The target was an exonuclease domain-containing protein from Halomonas.

Target sequence: MDILAASDFPLITFIDIEASGLHQPNSYPIEVGWADTLGNSDGFLIRPLEDWAHWSPTAEAIHGIKRRELFDKGLPVDRAAELLNNMLGCEVVFCDGLDSDHFWLNRLYEAASVAPSFELADFHQLHKLLSKQHMLSLQRVLKDLAIPHRAKADAERYAKAVLASYSNYGAC

Starting nanobody (VHH), numbered sequentially along the chain: QLQLVESGGGLVQAGGSLRLSCTASGSTRAMGWFRQGPGKEREFVAVIKVVSGSTWYVDSVKGRFTISRDNAKNTLYLQMNSLKSEDTAVYYCAAIEPGEINFDYWGKGTRVTVSS

Modelled complex:
């Protein structure tokens, strides 16, 4: 079933970031994920710098990522920033928790010594781009979707909710 | 104001191939092809994000149609292979401006007729 057959087809890109802990000046990004309403998505772990030592057991209990996995499977910061720029281009990319996500993205890009090619916007700014009816439907659909607490899947949740708010598929 | 000009439509036998082109007069975030067949509603056929090159296709054309762009010429292509009678439609180029989310700009369309 192709929910994109309707003429009303918003192209929106979402990003989500998992971090070593919440609201800490010492925290750093550990996982980045993105998804768009075309059905594309990707995500990866980020290898910490040697002086990125903060680790919250409370955050680990939520996201399920071991710090050691970051060293084993994570991309170096320069590769991670380059890959994000290639994937996201010059888009405006939406996130839930703008201040925190901006902080963690800045840490990544400072470490990589490059500039981001895309701009972040707060999820709630969608009310300026979507009709009131679609925004209400989106918020209702999101209420029913589970939160996986992993960056790619969290971004996919937002993109899926947008698509559902524009169709009769319902929350599945 | 963004202008979109399509070309490449025509008559082709089933099983044949055709390539559509669309030139944009300015910057775009994404471009795509819609089609409207006789007595049918318009449907998205394929979409491409300009910078990343990420694509989307309606299921009925997957494996047969390929969307692509020449960034230097600001030109969108749709390569249509293994054409079927149900692909008969007017094909429209459409685009999203930078910073926007909707396909608000449309070409006048180019007709594709697939004969048996």
């Amino acid at each position: 079933m192709d929910i994109l057959a309707a003429s009303d087809f918003p192209l929106i890109t979402f990003i989500d970031i998992e971090a070593s802990g919440l609201h800490q000046p010492n925290s750093y990004p550990i996982e980045v994920g993105w998804a768009d309403t075309l059905g594309n998505s990707d995500g990866f772990l980020i290898r910490p710098l040697e002086d990125w030592a903060h680790w919250s057991p409370t955050a680990e209990a939520i996201h399920g990522i071991k710090r050691r996995e970051l060293f084993d499977k994570g991309l170096p910061v320069d590769r991670a920033a380059e890959l994000l720029n290639n994937m996201l281009g010059c888009e405006v990319v939406f996130c839930d928790g703008l201040d925190s996500d901006h902080f963690w993205l800045n840490r990544l890009y400072e470490a990589a010594s490059v500039a981001p090619s895309f701009e972040l916007a707060d999820f709630h700014q969608l009310h300026k781009l979507l009709s009131k009816q679609h925004m209400l439907s989106l918020q209702r659909v999101l209420k029913d979707l589970a939160i996986p607490h992993r960056a790619k899947a969290d971004a996919e949740r937002y993109a899926k909710a947008v698509l559902a708010s524009y169709s009769n598929y319902g929350a599945c | 104001q963004l202008q979109l000009v399509e070309s490449g439509g025509g008559l082709v036998q089933a099983g044949g191939s055709l390539r559509l082109s669309c030139t944009a007069s300015g910057s775009t975030r994404a471009m795509g092809w819609f089609r409207q067949g006789p007595g049918k509603e318009r449907e998205f056929v394929a979409v491409i994000k300009v910078v990343s090159g990420s694509t989307w296709y309606v299921d009925s054309v997957k494996g047969r149609f390929t969307i692509s762009r020449d960034n230097a010429k600001n030109t969108l292509y749709l390569q249509m292979n293994s054409l079927k009678s149900e692909d008969t439609a007017v094909y429209y180029c459409a685009a999203i401006e930078p910073g926007e989310i909707n396909f608000d700009y449309w070409g006048k369309g180019t007709r594709v007729t697939v004969s048996s």

All structures and outcomes below were computed, and none was confirmed by experiment.

## Variant 1: S54V

In the starting nanobody, which served as the first working design, Ser54 only grazed the target's Asn40. The S54V mutant was predicted to bind the target about as well as the working design did.

Val54 rested against Asn40, and binder Trp56 gained a hydrogen bond to the backbone of target Leu38. However, binder Lys49 lost its salt bridge to target Glu91, and binder Ile101 lost its packing against target Leu11. These gains and losses may have cancelled, and the mutation was not kept.

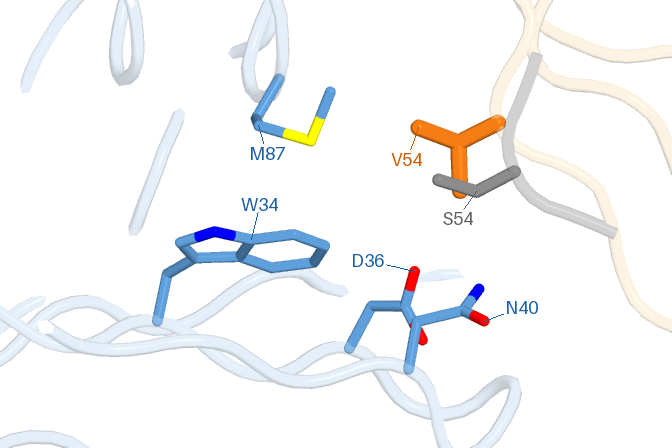
S54V, with the old side chain in gray, the new one in orange, and target residues Trp34, Asp36, Asn40 and Met87 in blue. Each close-up shows one of several predicted models, with close polar atoms joined by dashes; the text counts only contacts that most of the models share.

## Variant 2: K49W

Binder Lys49 formed salt bridges with the target's Asp36 and Glu91 and lay against its Leu38. Relative to the working design, K49W was predicted to be highly detrimental to binding.

The variant could not be placed reliably on the target. Tryptophan is bulky and uncharged, so it probably left the acidic side chains without a partner and may also have crowded the site. Lys49 stayed.

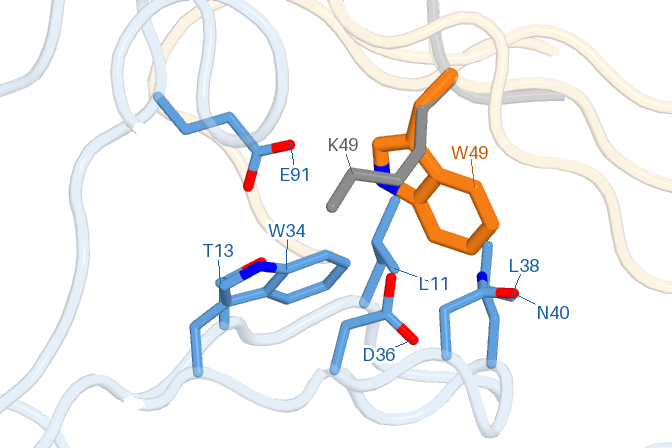
K49W laid onto the working design's pose, near target Leu11, Asp36, Leu38 and Glu91.

## Variant 3: K49T

K49T put a small polar residue in place of the same lysine that bridged target Asp36 and Glu91. When introduced into this binder, it impaired predicted binding.

Thr49 made no salt bridges and only brushed target Leu11 and Leu38. Because a small replacement also did harm, the lysine's reach and positive charge were the likely source of its value. The working design was unchanged.

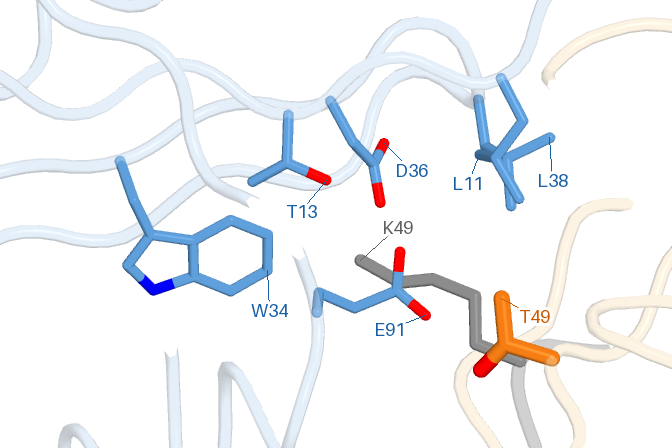
K49T among target Leu11, Thr13, Asp36, Leu38 and Glu91.

## Variant 4: G99F/I101W

Binder Gly99 had no consistent contact with the target. Binder Ile101 touched target Pro10, Leu11, Ile12 and Leu129 and shared a backbone hydrogen bond with Leu11. The G99F/I101W variant was compared with the working design, and its predicted binding was judged better.

The nanobody shifted on the target. Phe99 made a backbone-to-backbone hydrogen bond with target Cys90 and packed against Cys90, Phe118 and Glu119, while Trp101 lay on target Lys128 and Leu129. Binder Val51 and Pro98 reached target Asn86 and Cys90, respectively, although binder Arg29 let go of target Leu11. The larger side chains plausibly buried more surface, but this comparison could not divide the credit between them. Both mutations entered the working design.

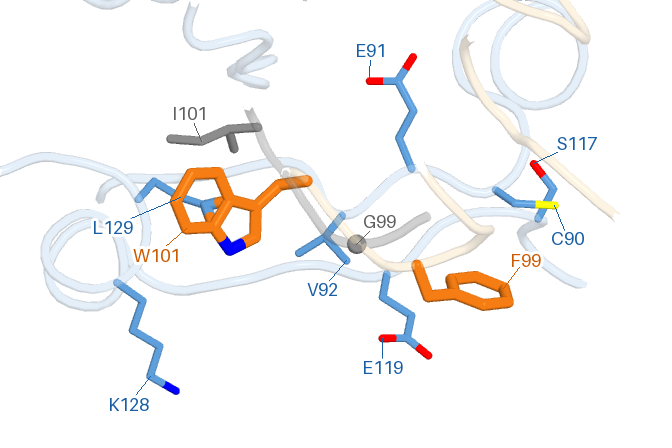
G99F/I101W with target Cys90, Glu91, Val92, Glu119, Lys128 and Leu129.

## Variant 5: F103I

Binder Phe103 made only glancing contact with target Phe9 in the working design. The F103I mutant was expected to bind the target far less avidly.

Ile103 had no lasting contact with the target, and binder Lys49 and Trp56 came away from target Leu38 and Phe9, respectively. The faint original contact hardly explained so large a penalty, so the aromatic ring may have supported the shape of the binding loop. Phe103 was retained.

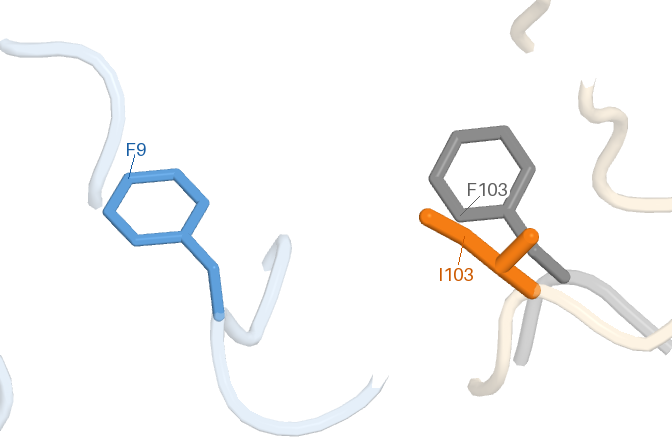
F103I beside target Phe9.

## Variant 6: V51L/S54F

Binder Val51 sat against target Asn86 and Gly89, while binder Ser54 still just reached target Asn40. Relative to the working design, V51L/S54F was predicted to be roughly neutral for binding.

Leu51 kept the valine's partners, and Phe54 spread over target Trp34, Asn40 and Met87. Elsewhere the binder gained contacts with target Leu11 and Val92 but gave up others with Leu38, Phe118 and Lys128. The interface seemed to have traded contacts evenly, though one mutation could have masked the other. Neither was carried forward.

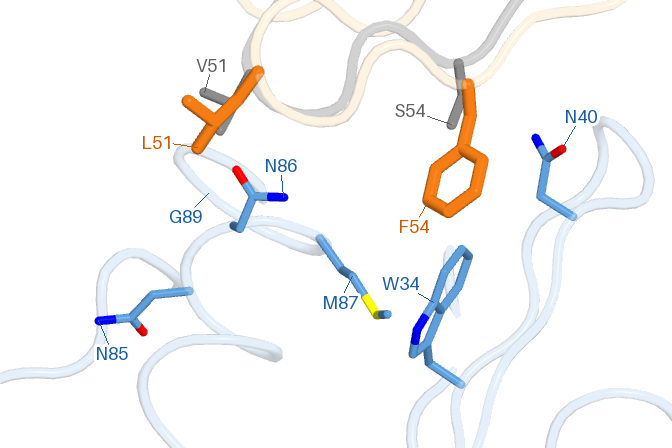
V51L/S54F with target Trp34, Asn40, Asn86, Met87 and Gly89.

## Variant 7: P98Q

Binder Pro98 rested on target Cys90. When introduced into the working design, P98Q severely impaired modelled binding.

Gln98 still touched Cys90, but the nanobody moved. Its Phe44 and Trp56 lost target Phe9, and its Phe99 lost target Phe118, despite new hydrogen bonds from the binder to the backbone of target Leu11. Proline restricts backbone rotation, so it may have held the loop in a shape that glutamine could not maintain. Pro98 stayed.

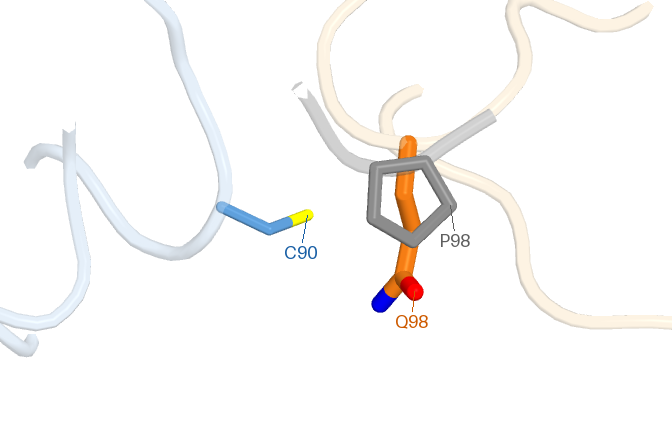
P98Q next to target Cys90.

## Variant 8: K49V/V51Q

At this stage binder Lys49 formed salt bridges with target Asp36 and Glu91, hydrogen-bonded to Thr13 and touched Leu38. Binder Val51 lay against target Asn86 and Gly89. The K49V/V51Q variant was assessed against the working design, and its computed binding was judged far worse.

No dependable bound arrangement emerged. Loss of the lysine's charge would fit the results for K49W and K49T, although V51Q may have contributed. Both mutations were dropped.

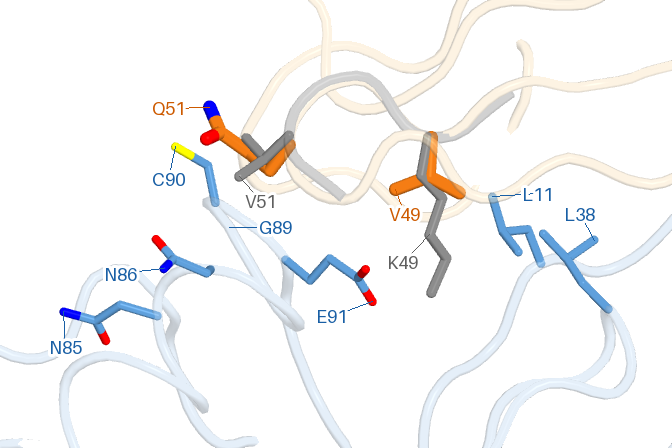
K49V/V51Q superimposed on the working design's pose, near target Leu11, Leu38, Asn86, Gly89 and Glu91.

## Variant 9: I96W

Binder Ile96 made a hydrophobic contact with target Leu11. The I96W mutant was expected to bind much as the working design did.

Trp96 kept that contact and also reached target Phe9. There was apparently room for the large ring, but the added contact brought no clear advantage, so Ile96 remained.

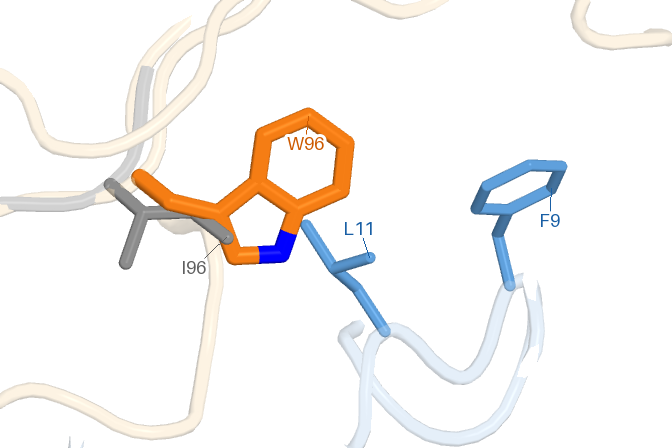
I96W alongside target Phe9 and Leu11.

## Variant 10: F99A

Binder Phe99 packed against target Cys90, Phe118 and Glu119, with a backbone hydrogen bond to Cys90. F99A was predicted to be detrimental to binding relative to the working design.

Ala99 only skimmed target Cys90 and Val92, the hydrogen bond disappeared, and the nanobody settled in a different position. Alanine has the same backbone groups as phenylalanine, which suggested that side-chain packing helped hold them in place for bonding. The result also indicated that Phe99 contributed in its own right alongside Trp101, and it was kept.

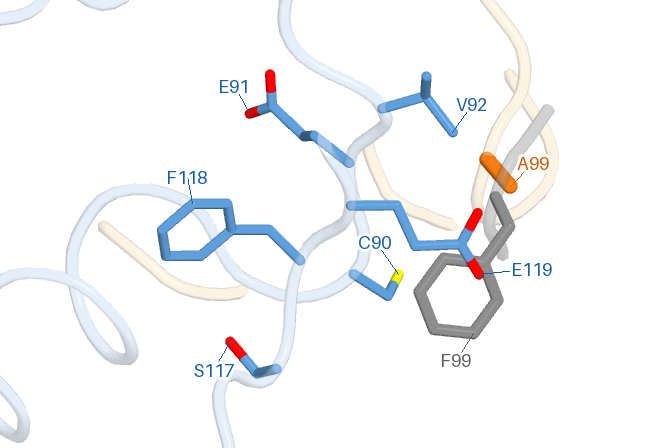
F99A with target Cys90, Val92, Phe118 and Glu119.

## Variant 11: S54L

Binder Ser54 had only its marginal contact with target Asn40. When introduced into this binder, S54L improved predicted binding.

Leu54 packed against target Trp34 and Asn40. Binder Arg29 regained its hydrogen bond to the backbone of target Leu11, and binder Phe99 exchanged target Phe118 for Val92, among other adjustments. Leucine may have suited the site by reaching farther than valine while being more adaptable than phenylalanine. That inference was tentative, since valine was tried in an earlier design and phenylalanine only with V51L. S54L joined the working design.

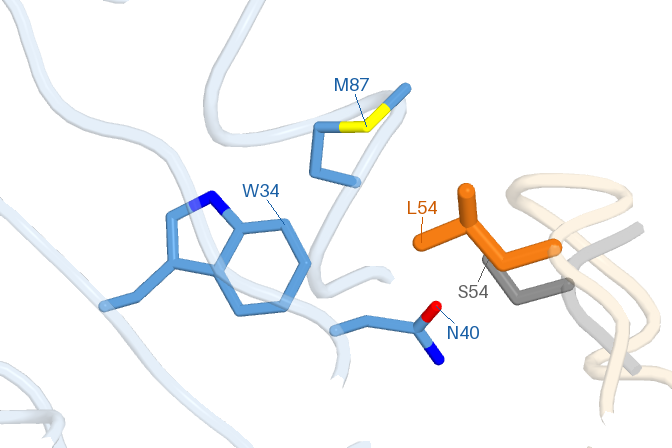
S54L facing target Trp34, Asn40 and Met87.

## Variant 12: P98G

Binder Pro98 still lay against target Cys90. The P98G variant was compared with the updated working design, and its predicted binding was judged much worse.

Gly98 made no stable target contact, and neighboring Phe99 lost its backbone hydrogen bond to Cys90. Binder Arg29 also lost its bond to target Leu11. Glycine allows the most backbone freedom of any residue, so this result, like that for glutamine, pointed to a need for proline's rigidity. The mutation was discarded.

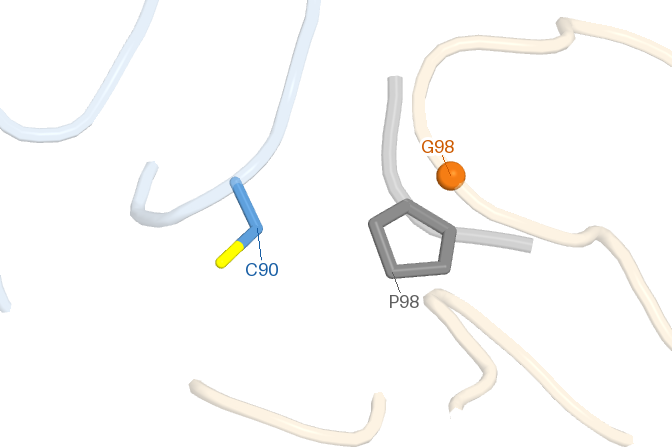
P98G beside target Cys90.

## Variant 13: W56Y

Binder Trp56 touched target Leu4 and Leu38. The W56Y mutant was predicted to bind about as avidly as the working design.

Tyr56 held on to Leu38 and met target Met1 in place of Leu4. Either aromatic ring seemed sufficient to cover Leu38, and Trp56 was left in place.

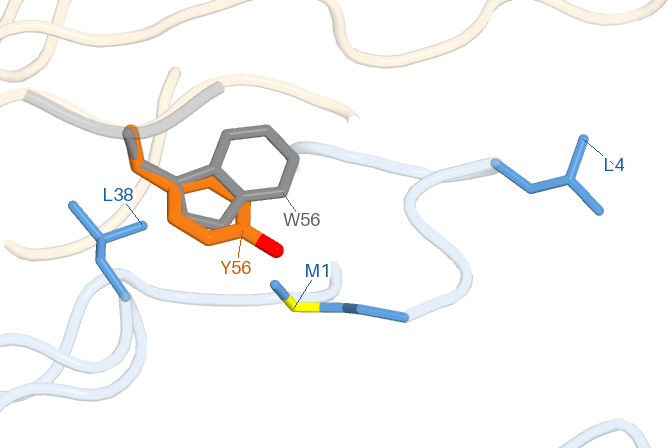
W56Y with target Met1, Leu4 and Leu38.

## Variant 14: F99M

Binder Phe99 now lay across target Cys90, Glu91, Val92 and Glu119, with its backbone bonded to that of Cys90. Relative to the working design, F99M was expected to be essentially neutral for binding.

Met99 reproduced all of these contacts, including the hydrogen bond. The position therefore appeared to need nonpolar bulk more than an aromatic ring. The working design kept Phe99.

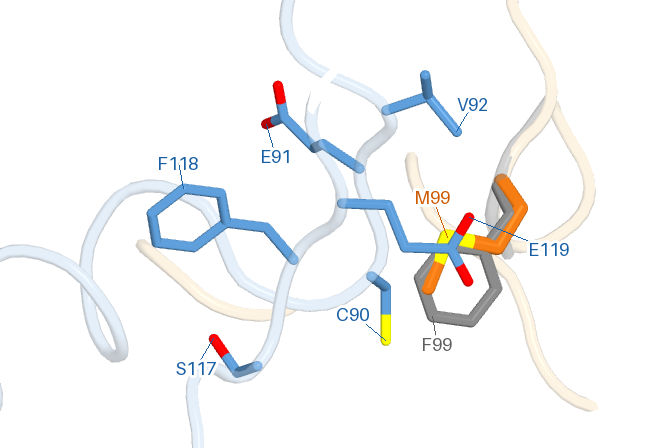
F99M against target Cys90, Glu91, Val92 and Glu119.

## Variant 15: F99L

F99L placed a branched aliphatic side chain where binder Phe99 met target Cys90, Glu91, Val92 and Glu119. When introduced into this binder, it had no appreciable effect on computed binding.

Leu99 also preserved the packing and the backbone hydrogen bond. With leucine and methionine matching phenylalanine and alanine falling short, a sufficiently large hydrophobic side chain was the likely requirement. The mutation was not adopted.

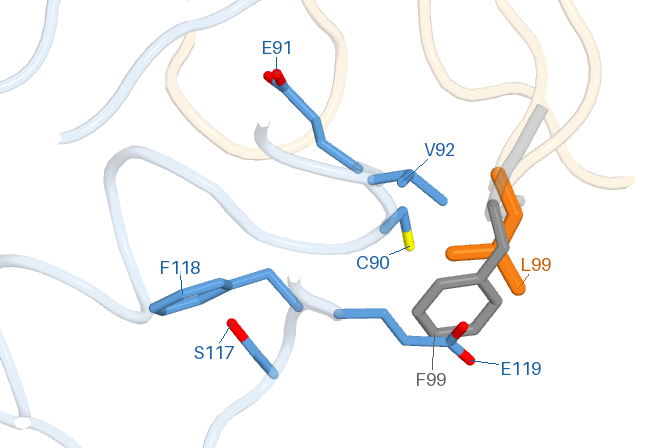
F99L near target Cys90, Glu91, Val92 and Glu119.

## Variant 16: I96F

Binder Ile96 remained in contact with target Leu11. The I96F variant was weighed against the working design, and its modelled binding was judged worse.

Phe96 still touched Leu11, but binder Arg29 and Lys49 lost their contacts with that residue, and binder Phe99 lost target Val92, while other contacts formed. Size alone could not explain the result, because the larger tryptophan had been tolerated before S54L was added. The ring's particular fit or the changed background may have mattered. Ile96 stayed.

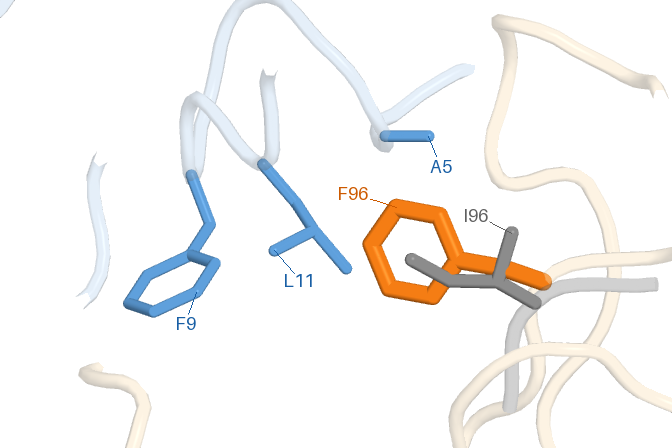
I96F with target Ala5, Phe9 and Leu11.

## Variant 17: S52V

Binder Ser52 sat against target Met87. The S52V mutant was expected to bind less avidly than the working design.

Val52 touched target Asn86 as well as Met87, and binder Lys49 swapped target Leu11 for Leu38. These contacts did not explain the decline, although a small polar residue may simply have suited this loop better. Ser52 was retained.

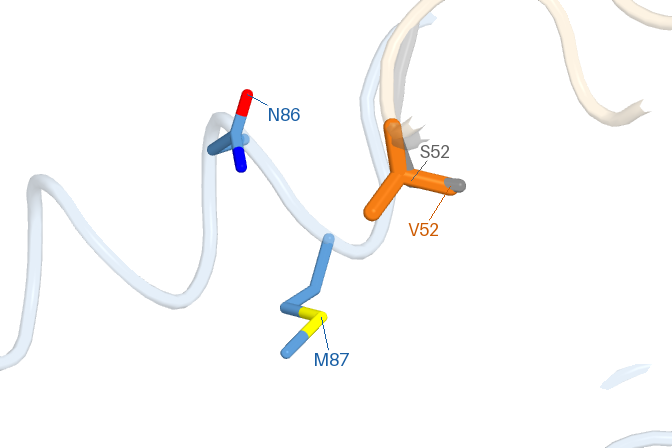
S52V next to target Asn86 and Met87.

## Variant 18: N102F

Binder Asn102 made only slight contact with target Pro10. Relative to the working design, N102F was predicted to be beneficial for binding.

Phe102 packed against target Asp8, Pro10 and Leu129. Binder Arg29 and Phe44 gained packing with target Leu11 and Ala6, respectively, while binder Lys49 lost target Leu11 and Thr13. The ring probably covered the nonpolar surfaces of Pro10 and Leu129 better than a short polar amide could. N102F was carried forward.

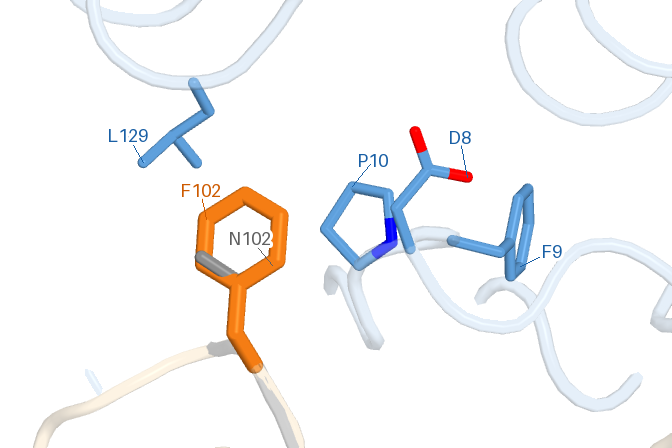
N102F among target Asp8, Phe9, Pro10 and Leu129.

## What the predictions favored

The best design overall carried S54L/G99F/I101W/N102F and was predicted, with a confidently modelled interface, to bind far better than the starting nanobody.

Final sequence: QLQLVESGGGLVQAGGSLRLSCTASGSTRAMGWFRQGPGKEREFVAVIKVVSGLTWYVDSVKGRFTISRDNAKNTLYLQMNSLKSEDTAVYYCAAIEPFEWFFDYWGKGTRVTVSS

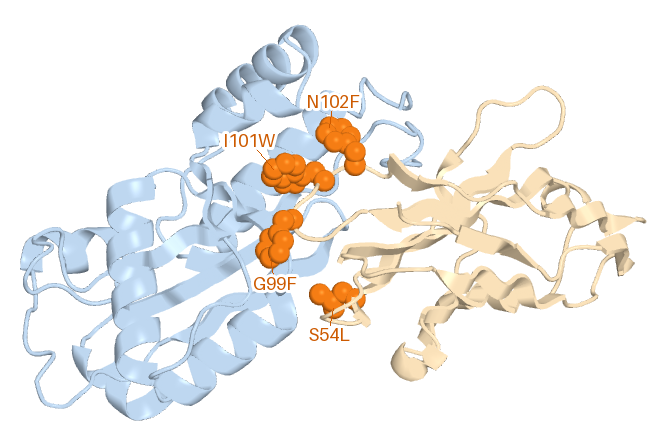
The whole final complex, with the target in pale blue, the binder in pale orange, and side chains that differ from the start as orange spheres.

The predictions favored a binder that combined a charged anchor with hydrophobic packing and backbone hydrogen bonds. The anchor was binder Lys49, paired with target Asp36 and Glu91. Binder Arg29, which was never varied, also engaged Glu91.

In the binder's long loop, the preferred residues were a rigid proline at 98 and a sizeable nonpolar side chain at 99, where phenylalanine, methionine and leucine all supported backbone bonding to target Cys90. Binder Trp101, never tested alone, ended up against target Ile12, Val92, Phe94 and Leu129, with a backbone bond to Leu11. Phenylalanine at binder position 102 suited target Pro10 and Leu129, and leucine at binder position 54 suited target Trp34 and Asn40. At binder position 56, either tryptophan or tyrosine covered target Leu38.

The predictions argued against replacing the binder's Lys49 or Pro98, shrinking position 99 to alanine, or introducing F103I, I96F or S52V. They did not reliably reward extra contacts, and they warned against treating a residue as expendable just because it scarcely met the target.